# Designing a two-helix minibinder against ribosomal protein uL29

The target is large ribosomal subunit protein uL29 from Nitrospinota bacterium.

Target sequence: MKMTEVRELAAAELEEKERELRTELFNLKFRKASGQLDNTAQIRNIRRDLARFVHSKNERWGQAADASSEEN

Starting binder sequence: SPSPAEIEIRLVREDLQRAQNMLRPAQQQLRRLRRSVGPDSPEYKQQLQTVRAVKKMIRDYRRELRELRAALAAQ

Backbone model:
């Protein structure tokens, strides 16, 4: 997901997307543990992407809070 | 605010807890199936594989968590 797309999502949509990705990641891990999936690199890549997504979300909302503090 | 590395640790920790929360109900279902349909049934065998998968997930998450924490501490 591009950074510009992250910035344009409403806060509620961002939370829903995060939940969807976390569910997908958990289900992939279960399938791997069951012997139905063998691609460990895919799982690690999704986890890293999710962490970057959450970080960008926090940074964008923190940037708004920081800007308000500076104006005071 | 947490770094991407700290967020990754949180995600793994939360998924570990989820897997741990699945284990006891899955074991209870396995015991019920053993009593109702027996250990040779396909239903029992499928549930046994589910319990084994959840246990493997827990082991894998614990290893991953240790690795991620060690990597963060080295920063």
């Amino acid at each position: 997901m591009k950074m510009t797309e992250v910035r344009e999502l409403a806060a509620a949509e961002l939370e829903e997307k995060e939940r969807e990705l976390r569910t997908e990641l958990f289900n992939l891990k279960f399938r791997k543990a069951s012997g139905q999936l063998d691609n460990t690199a895919q799982i690690r890549n999704i986890r890293r992407d999710l962490a970057r997504f959450v970080h960008s979300k926090n940074e964008r909302w923190g940037q708004a809070a920081d800007a308000s503090s500076e104006e005071n | 605010s947490p770094s991407p590395a700290e967020i990754e640790i949180r995600l793994v920790r939360e998924d570990l807890q989820r897997a741990q929360n699945m284990l006891r109900p899955a074991q209870q279902q396995l015991r019920r199936l053993r009593r109702s349909v027996g250990p040779d049934s396909p239903e029992y065998k499928q549930q046994l594989q589910t319990v084994r998968a959840v246990k493997k997930m827990i082991r894998d998450y614990r290893r991953e968590l240790r690795e991620l924490r060690a990597a963060l501490a080295a920063q």

All structures and outcomes here are computed, not measured: the effect of each sequence change is inferred from how a structure prediction model scores the interface.

## Binder position 18 and its neighbors across the helices

The first candidate carries two edits, Arg18 to Trp on helix 1 and Thr50 to Ile on helix 2. In the starting design, binder Arg18 lies against target Phe26 with target Arg22, a like charge, close by. Binder Thr50 touches target Phe30. The pair is predicted to impair binding severely, so the starting design remains the working design. Trp18 reaches target Phe26 and Lys29, but Ile50 loses Phe30 and only grazes target Ala33. Binder Glu8 also loses its salt bridge with target Arg47. The bulk of Trp may unsettle its neighbors, though the two edits cannot be separated.

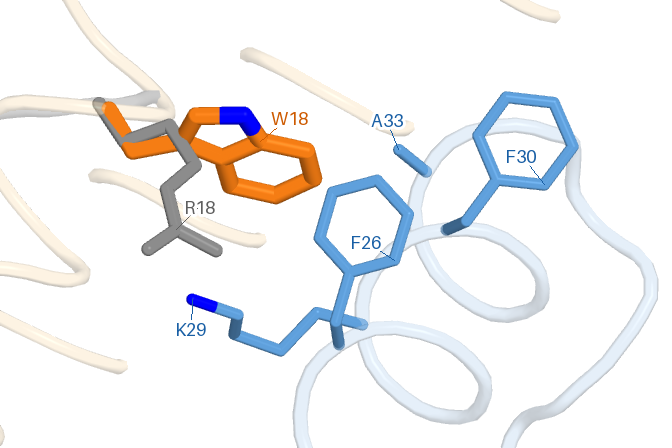
Arg18 to Trp, old side chain gray and new one orange, near target Phe26, Lys29, Phe30 and Ala33 in blue, with the old binder laid onto the new pose. In every panel, a dashed line is a polar contact in that particular model; a bond that most other predictions lack is treated as absent in the text.

The next candidate combines Arg18 to Lys with Leu68 to Val, near the end of helix 2. Binder Leu68 makes only light contact with target Arg47. Together the edits are expected to reduce affinity, and neither is kept. Lys18 still rests on target Phe26, while Val68 has no lasting contact with the target and binder Val12 loses its hold on target Arg47. The smaller Val may simply reach less far, but the model does not say which edit matters more.

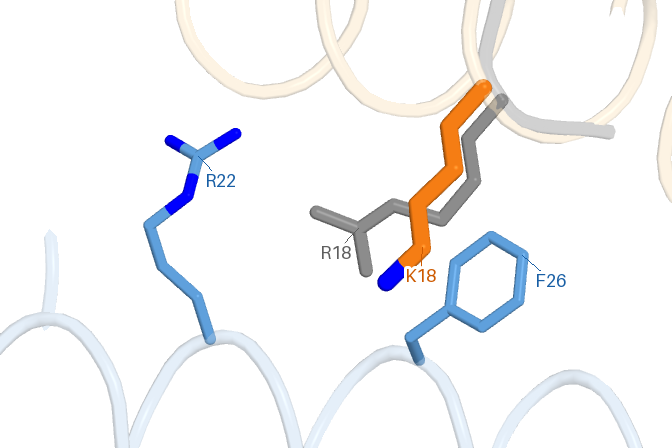
Arg18 to Lys, shown with target Arg22 and Phe26.

## The Leu11 contact and the start of helix 1

Here Leu11 becomes His on helix 1, and Tyr61 becomes Trp on helix 2. Binder Leu11 nestles against target Arg22, Leu50 and Ala51; binder Tyr61 covers target Phe26 and Lys29. The modelled interaction gets much weaker, and the working design stands. Trp61 keeps both of Tyr61's contacts. His11 gains a hydrogen bond to target Arg22 but loses Ala51, and binder Thr50 lets go of target Phe30. A likely factor is that His is more polar than Leu, a poorer match for target Leu50 and Ala51.

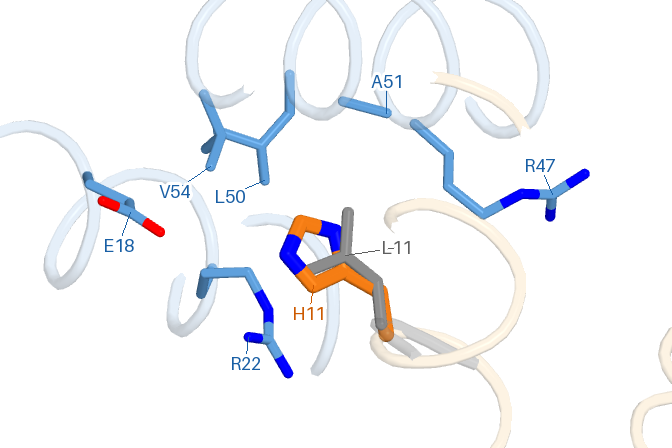
Leu11 to His, shown with target Glu18, Arg22, Arg47, Leu50, Ala51 and Val54.

Two edits then fall near the start of helix 1: Pro4 to Ile and Glu8 to Arg. Binder Pro4 sits against target His55, and binder Glu8 forms a salt bridge with target Arg47. This candidate is computed to be strongly unfavorable and is dropped. The binder settles differently on the target: Ile4 only brushes His55, Arg8 finds no stable partner, and binder Ile7 and Leu11 both lose target Ala51. Placing a positive charge where Glu8 had faced target Arg47 probably contributes, since like charges repel.

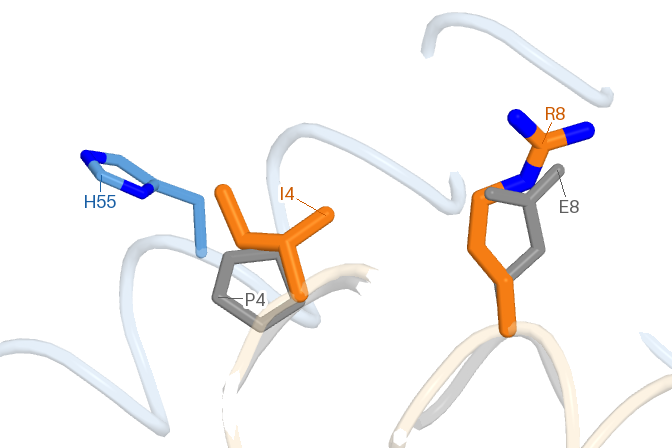
Pro4 to Ile and Glu8 to Arg, shown with target His55 and with the old binder laid onto the new pose.

## Both helices around target Phe26

Arg18 to Leu is tried alone. The residue being replaced contacts target Phe26 and has target Arg22 nearby. Predicted binding is essentially unchanged, and the working design keeps Arg18. Leu18 stays against Phe26. Its nonpolar side chain plausibly suits that aromatic ring well enough to make up for the lost Arg.

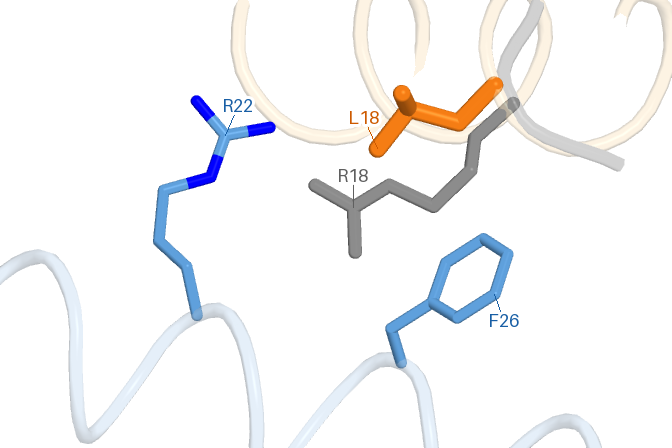
Arg18 to Leu, shown with target Arg22 and Phe26.

One turn earlier on helix 1, Asp15 to Arg is another single edit. Binder Asp15 lies against target Phe26, in a neighborhood that also holds target Arg22. The edit is predicted to impair binding drastically, and Asp15 stays. The model no longer places the binder reliably, so the new contacts cannot be read. Reversing the charge close to a basic stretch of the target is a reasonable suspect.

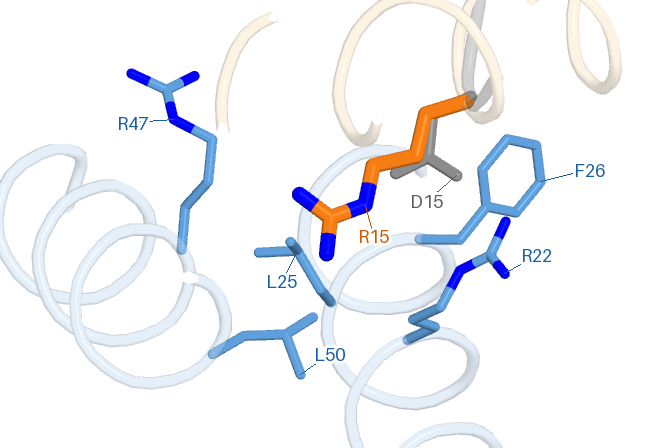
Asp15 to Arg, shown with target Arg22, Leu25, Phe26, Arg47 and Leu50, the variant being laid onto the earlier design's pose.

The following candidate pairs Arg18 to Met with Lys56 to Asp on helix 2. Binder Lys56 rests on target Ala33, with the like charge of target Lys32 nearby. Affinity is expected to fall sharply, and both edits are set aside. Met18 holds on to target Phe26. Asp56 barely reaches Ala33 and gains no salt bridge with Lys32, while binder Asp60 loses the one it had. The shorter Asp may cover Ala33 less well, though the loss belongs to the pair.

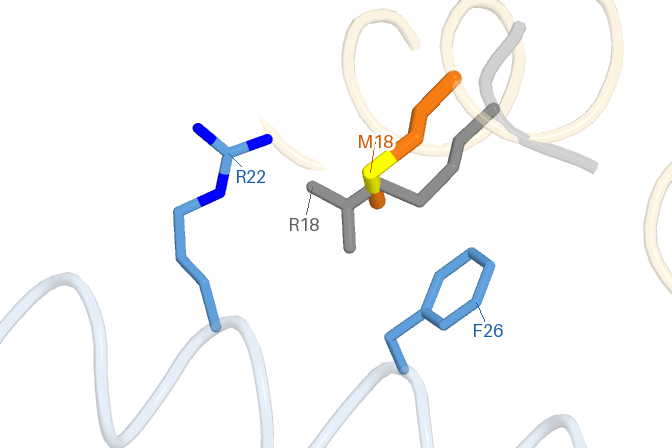
Arg18 to Met, shown with target Arg22 and Phe26.

Pro2 to Arg, in the loop before helix 1, comes together with Met57 to Gln on helix 2. Binder Pro2 lightly touches target His55 and Asn58; binder Met57 is wedged against target Phe26, Lys29 and Phe30. The modelled interaction becomes far weaker, and the working design is unchanged. Arg2 has no lasting contact. Gln57's side chain hydrogen-bonds to the backbone of target Phe26 but gives up Lys29, and binder Ile7 and Leu11 lose target Ala51. Polar Gln is probably a poorer neighbor than Met for the two phenylalanines, though Arg2 may share the blame.

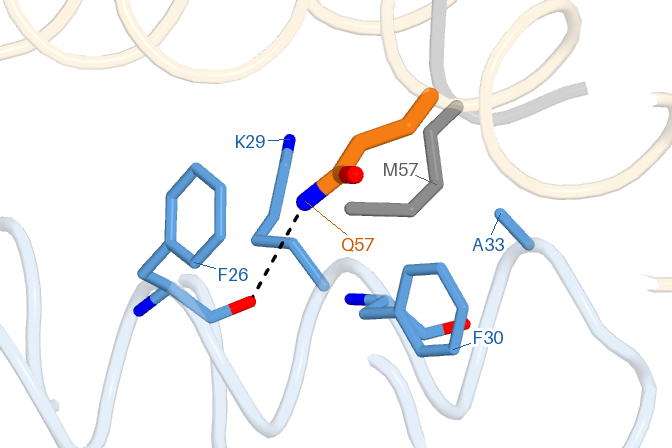
Met57 to Gln, shown with target Phe26, Lys29, Phe30 and Ala33.

Glu14 to Lys and Arg18 to Ser both fall on helix 1. Binder Glu14 forms a salt bridge with target Arg22, and binder Arg18 contacts target Phe26. The combination is computed to be highly unfavorable and goes no further. Ser18 still touches Phe26, but Lys14 now sets a positive charge beside Arg22, and binder Thr50 and Ala53 lose target Phe30. Replacing attraction with repulsion at position 14 offers a simple partial explanation.

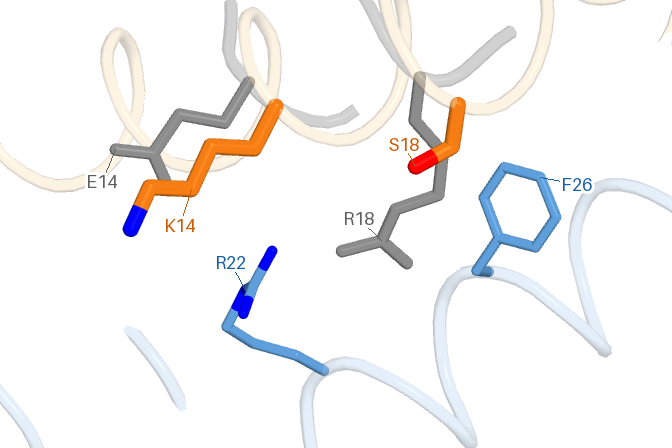
Glu14 to Lys and Arg18 to Ser, shown with target Arg22 and Phe26.

## The Ile7 contact near the start of helix 1

Ile7 to Lys is a single edit. Binder Ile7 sits among target Ala51, Val54 and His55. The change is expected to reduce affinity greatly, so Ile7 remains. Lys7 forms a salt bridge with target Glu18 and keeps Val54, but it also comes near target Lys57. The binder shifts, and the contacts of binder Pro4 with His55 and of binder Glu8 with Arg47 disappear. One new salt bridge apparently does not repay the loss of a nonpolar side chain here.

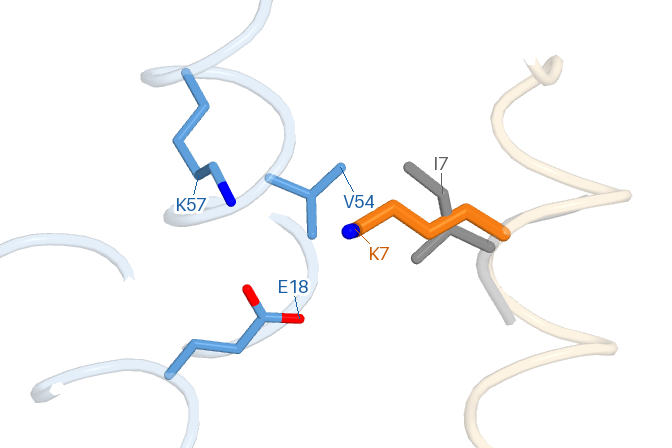
Ile7 to Lys, shown with target Glu18, Val54 and Lys57, and with the old binder laid onto the new pose.

## The middle of helix 1

Asp15 to Glu keeps the negative charge and lengthens the side chain. Binder Asp15 contacts target Phe26. Binding is predicted to suffer badly, and Asp15 is retained. Glu15 still touches Phe26, yet binder Val12 loses target Arg47 and binder Asp60 loses its salt bridge with target Lys32. The added length may be poorly tolerated; charge alone is evidently not enough at this position.

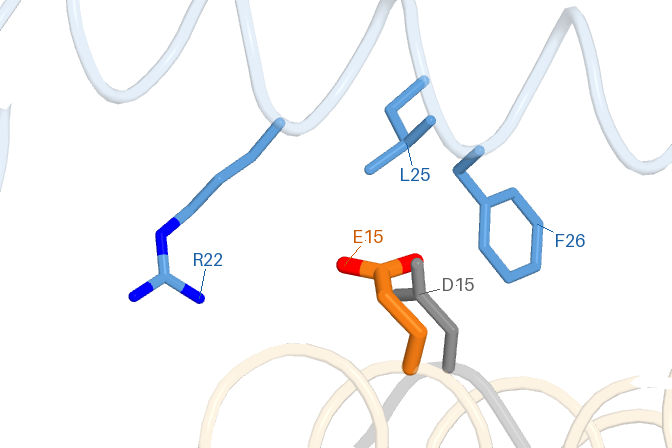
Asp15 to Glu, shown with target Arg22, Leu25 and Phe26.

Glu14 to Asp also keeps the charge, this time with a shorter side chain. Binder Glu14 holds target Arg22 through a salt bridge. The edit is predicted to improve binding, and Asp14 is carried into the working design. Asp14 preserves the salt bridge, while the one between binder Asp60 and target Lys32 is lost. The listed contacts therefore do not explain the gain.

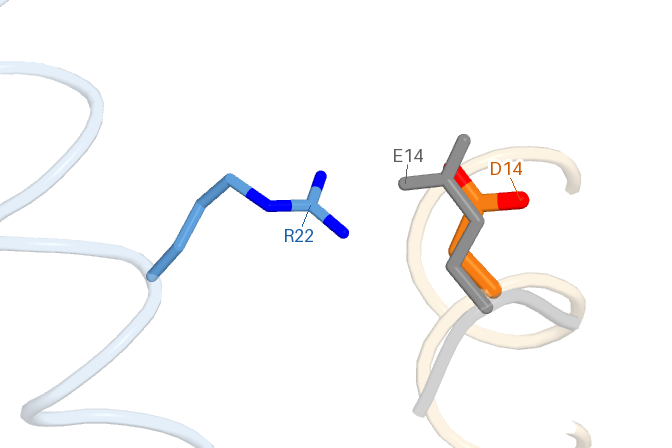
Glu14 to Asp, shown with target Arg22.

With Asp14 in place, Arg18 to Gln is tested alone. Binder Arg18 still rests on target Phe26. The modelled interaction weakens dramatically, and Arg18 stays. Gln18 also touches Phe26, so the contacts do not account for the drop. Gln does lack both the charge of Arg and the nonpolar character of Leu, which may leave it less suited to this spot.

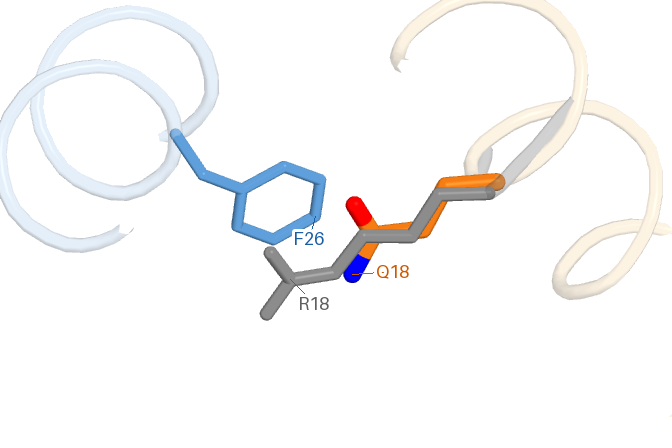
Arg18 to Gln, shown with target Phe26.

## Outer positions on the two helices

The next pair is Pro4 to Tyr on helix 1 and Lys56 to Ile on helix 2. Binder Pro4 leans on target His55, and binder Lys56 touches target Ala33 near the like-charged Lys32. Together they are computed to be unfavorable, and neither is adopted. Tyr4 leaves His55 for target Ala51 and Arg52, Ile56 keeps Ala33, and binder Val12 loses target Arg47. These contacts do not show which edit is responsible.

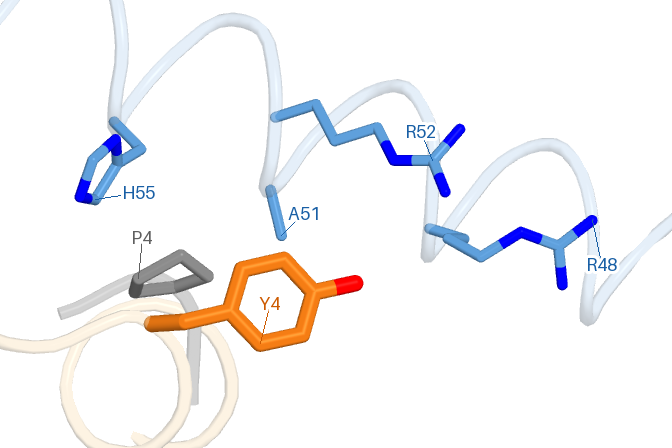
Pro4 to Tyr, shown with target Arg48, Ala51, Arg52 and His55.

Leu65 to Ile is a single edit on helix 2. Binder Leu65 has no lasting contact with the target. Predicted affinity stays about the same, and Leu65 is kept. Ile65 has no lasting contact either, and the two side chains are similar in size and polarity, so little change is unsurprising.

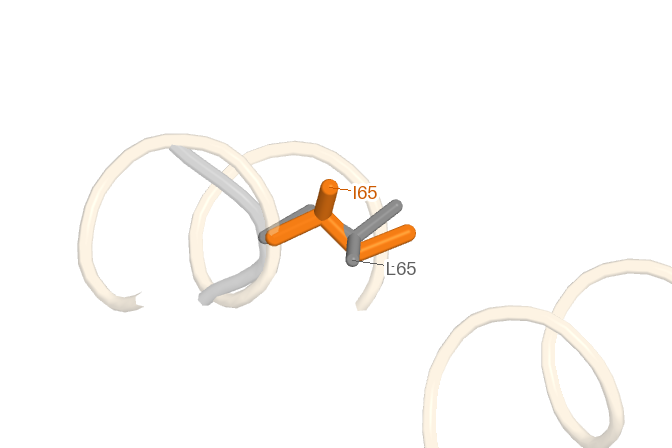
Leu65 to Ile, with no target residue close enough to be drawn.

## The charged side near target Lys29 and Arg47

Arg10 to Gln on helix 1 is paired with Glu64 to Asp on helix 2. Binder Arg10 only skims target Val54, whereas binder Glu64 forms salt bridges with target Lys29 and Arg47. The pair is expected to enhance affinity, and both edits join Asp14 in the working design. Asp64 maintains both salt bridges, Gln10 makes no lasting contact, and binder Glu8 gains target Ala51. Removing a positive charge near a basic surface could help, but the benefit cannot be divided between the edits.

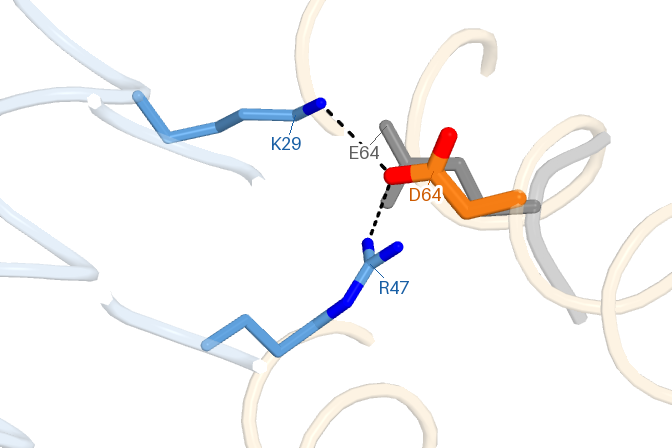
Glu64 to Asp, shown with target Lys29 and Arg47.

Val12 to Thr on helix 1 and Asp60 to Gln on helix 2 are tried together. Binder Val12 contacts target Arg47, and binder Asp60 loosely approaches target Lys29 and Lys32. The model sees no meaningful change, and the working design is left as it is. Thr12 just grazes Arg47, Gln60 settles against Lys29, and binder Leu68 now touches Arg47. The gains may offset the weakened contact.

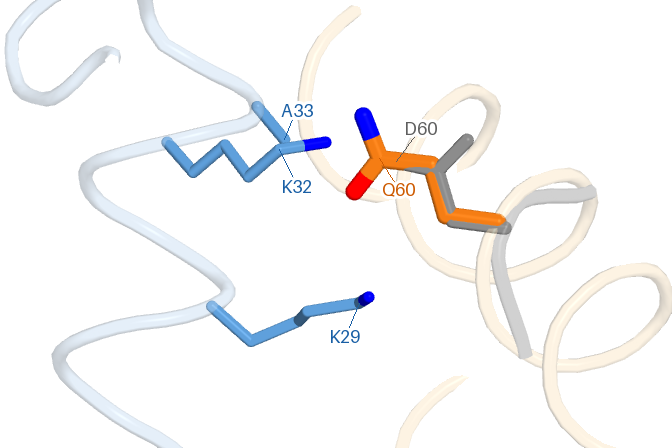
Asp60 to Gln, shown with target Lys29, Lys32 and Ala33.

Tyr61 to Ala and Leu68 to Met are both on helix 2. Binder Tyr61 covers target Phe26 and Lys29, while binder Leu68 only lightly meets target Arg47. Modelled binding holds level, and neither edit is carried forward. Ala61 loses its target contacts, and Asp64 loses both salt bridges. In exchange, Met68 lies against Arg47 and binder Asp15 forms a salt bridge with Lys29. Such compensation may explain the balance.

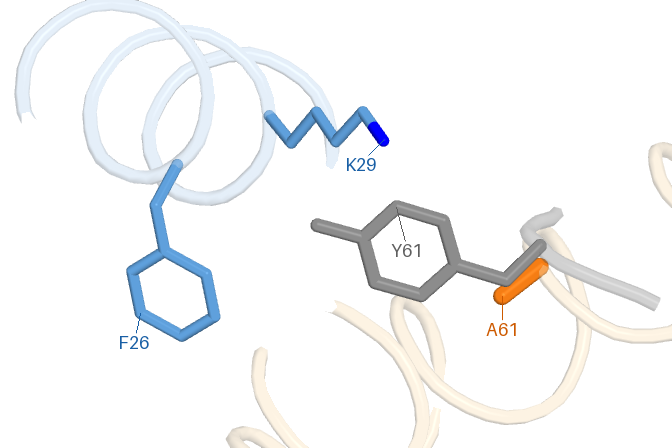
Tyr61 to Ala, shown with target Phe26 and Lys29.

## The resulting design

The best design overall carries Arg10 to Gln, Glu14 to Asp and Glu64 to Asp, and is predicted to bind better than the starting design.

Final binder sequence: SPSPAEIEIQLVRDDLQRAQNMLRPAQQQLRRLRRSVGPDSPEYKQQLQTVRAVKKMIRDYRRDLRELRAALAAQ

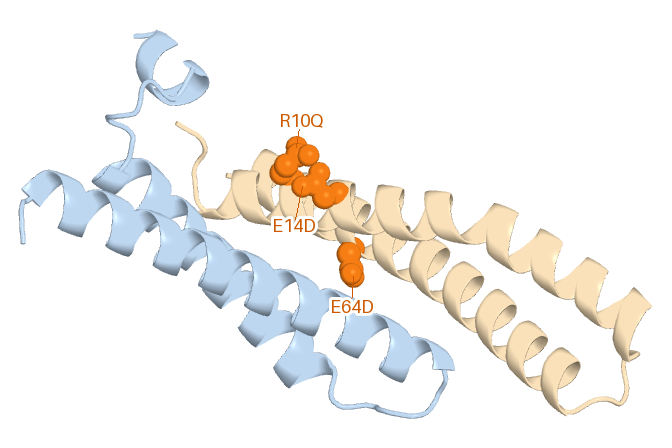
The whole final complex, with the target pale blue, the binder pale orange and the side chains that differ from the start as orange spheres.

## What this target wants from a binder

The predictions favor a nonpolar ridge on helix 1 facing target Leu50, Ala51, Val54 and His55. Ile7 is the clearest case, since Lys there is strongly unfavorable on its own. Leu11 fits the same pattern, though its His variant was tested only alongside another edit. Pro4 also belongs to this contact, but its replacements were never isolated.

Around target Phe26 and Phe30, the predictions favor keeping Met57, Thr50 and Ala53 on helix 2, with less certainty because no edit there was tested alone. At position 18, Arg and Leu look equivalent and Gln much worse. Tyr61 seems less critical than its contacts suggest: Ala is tolerated when Met68 accompanies it.

Target Arg22, Lys29 and Arg47 call for acidic partners. Asp is favored over Glu at position 14, and Asp64 is part of a favorable pair. Position 15 appears exacting: both Arg and the longer Glu are strongly unfavorable. Glu8 is worth keeping opposite Arg47, although its reversal to Arg came with a change at Pro4.

What the predictions advise against is positive charge facing this basic surface, polar replacements among the nonpolar contacts, and the assumption that a preserved contact means preserved affinity. Position 65, which has no lasting target contact, looks free to vary conservatively. Whether any of these designs binds remains to be tested.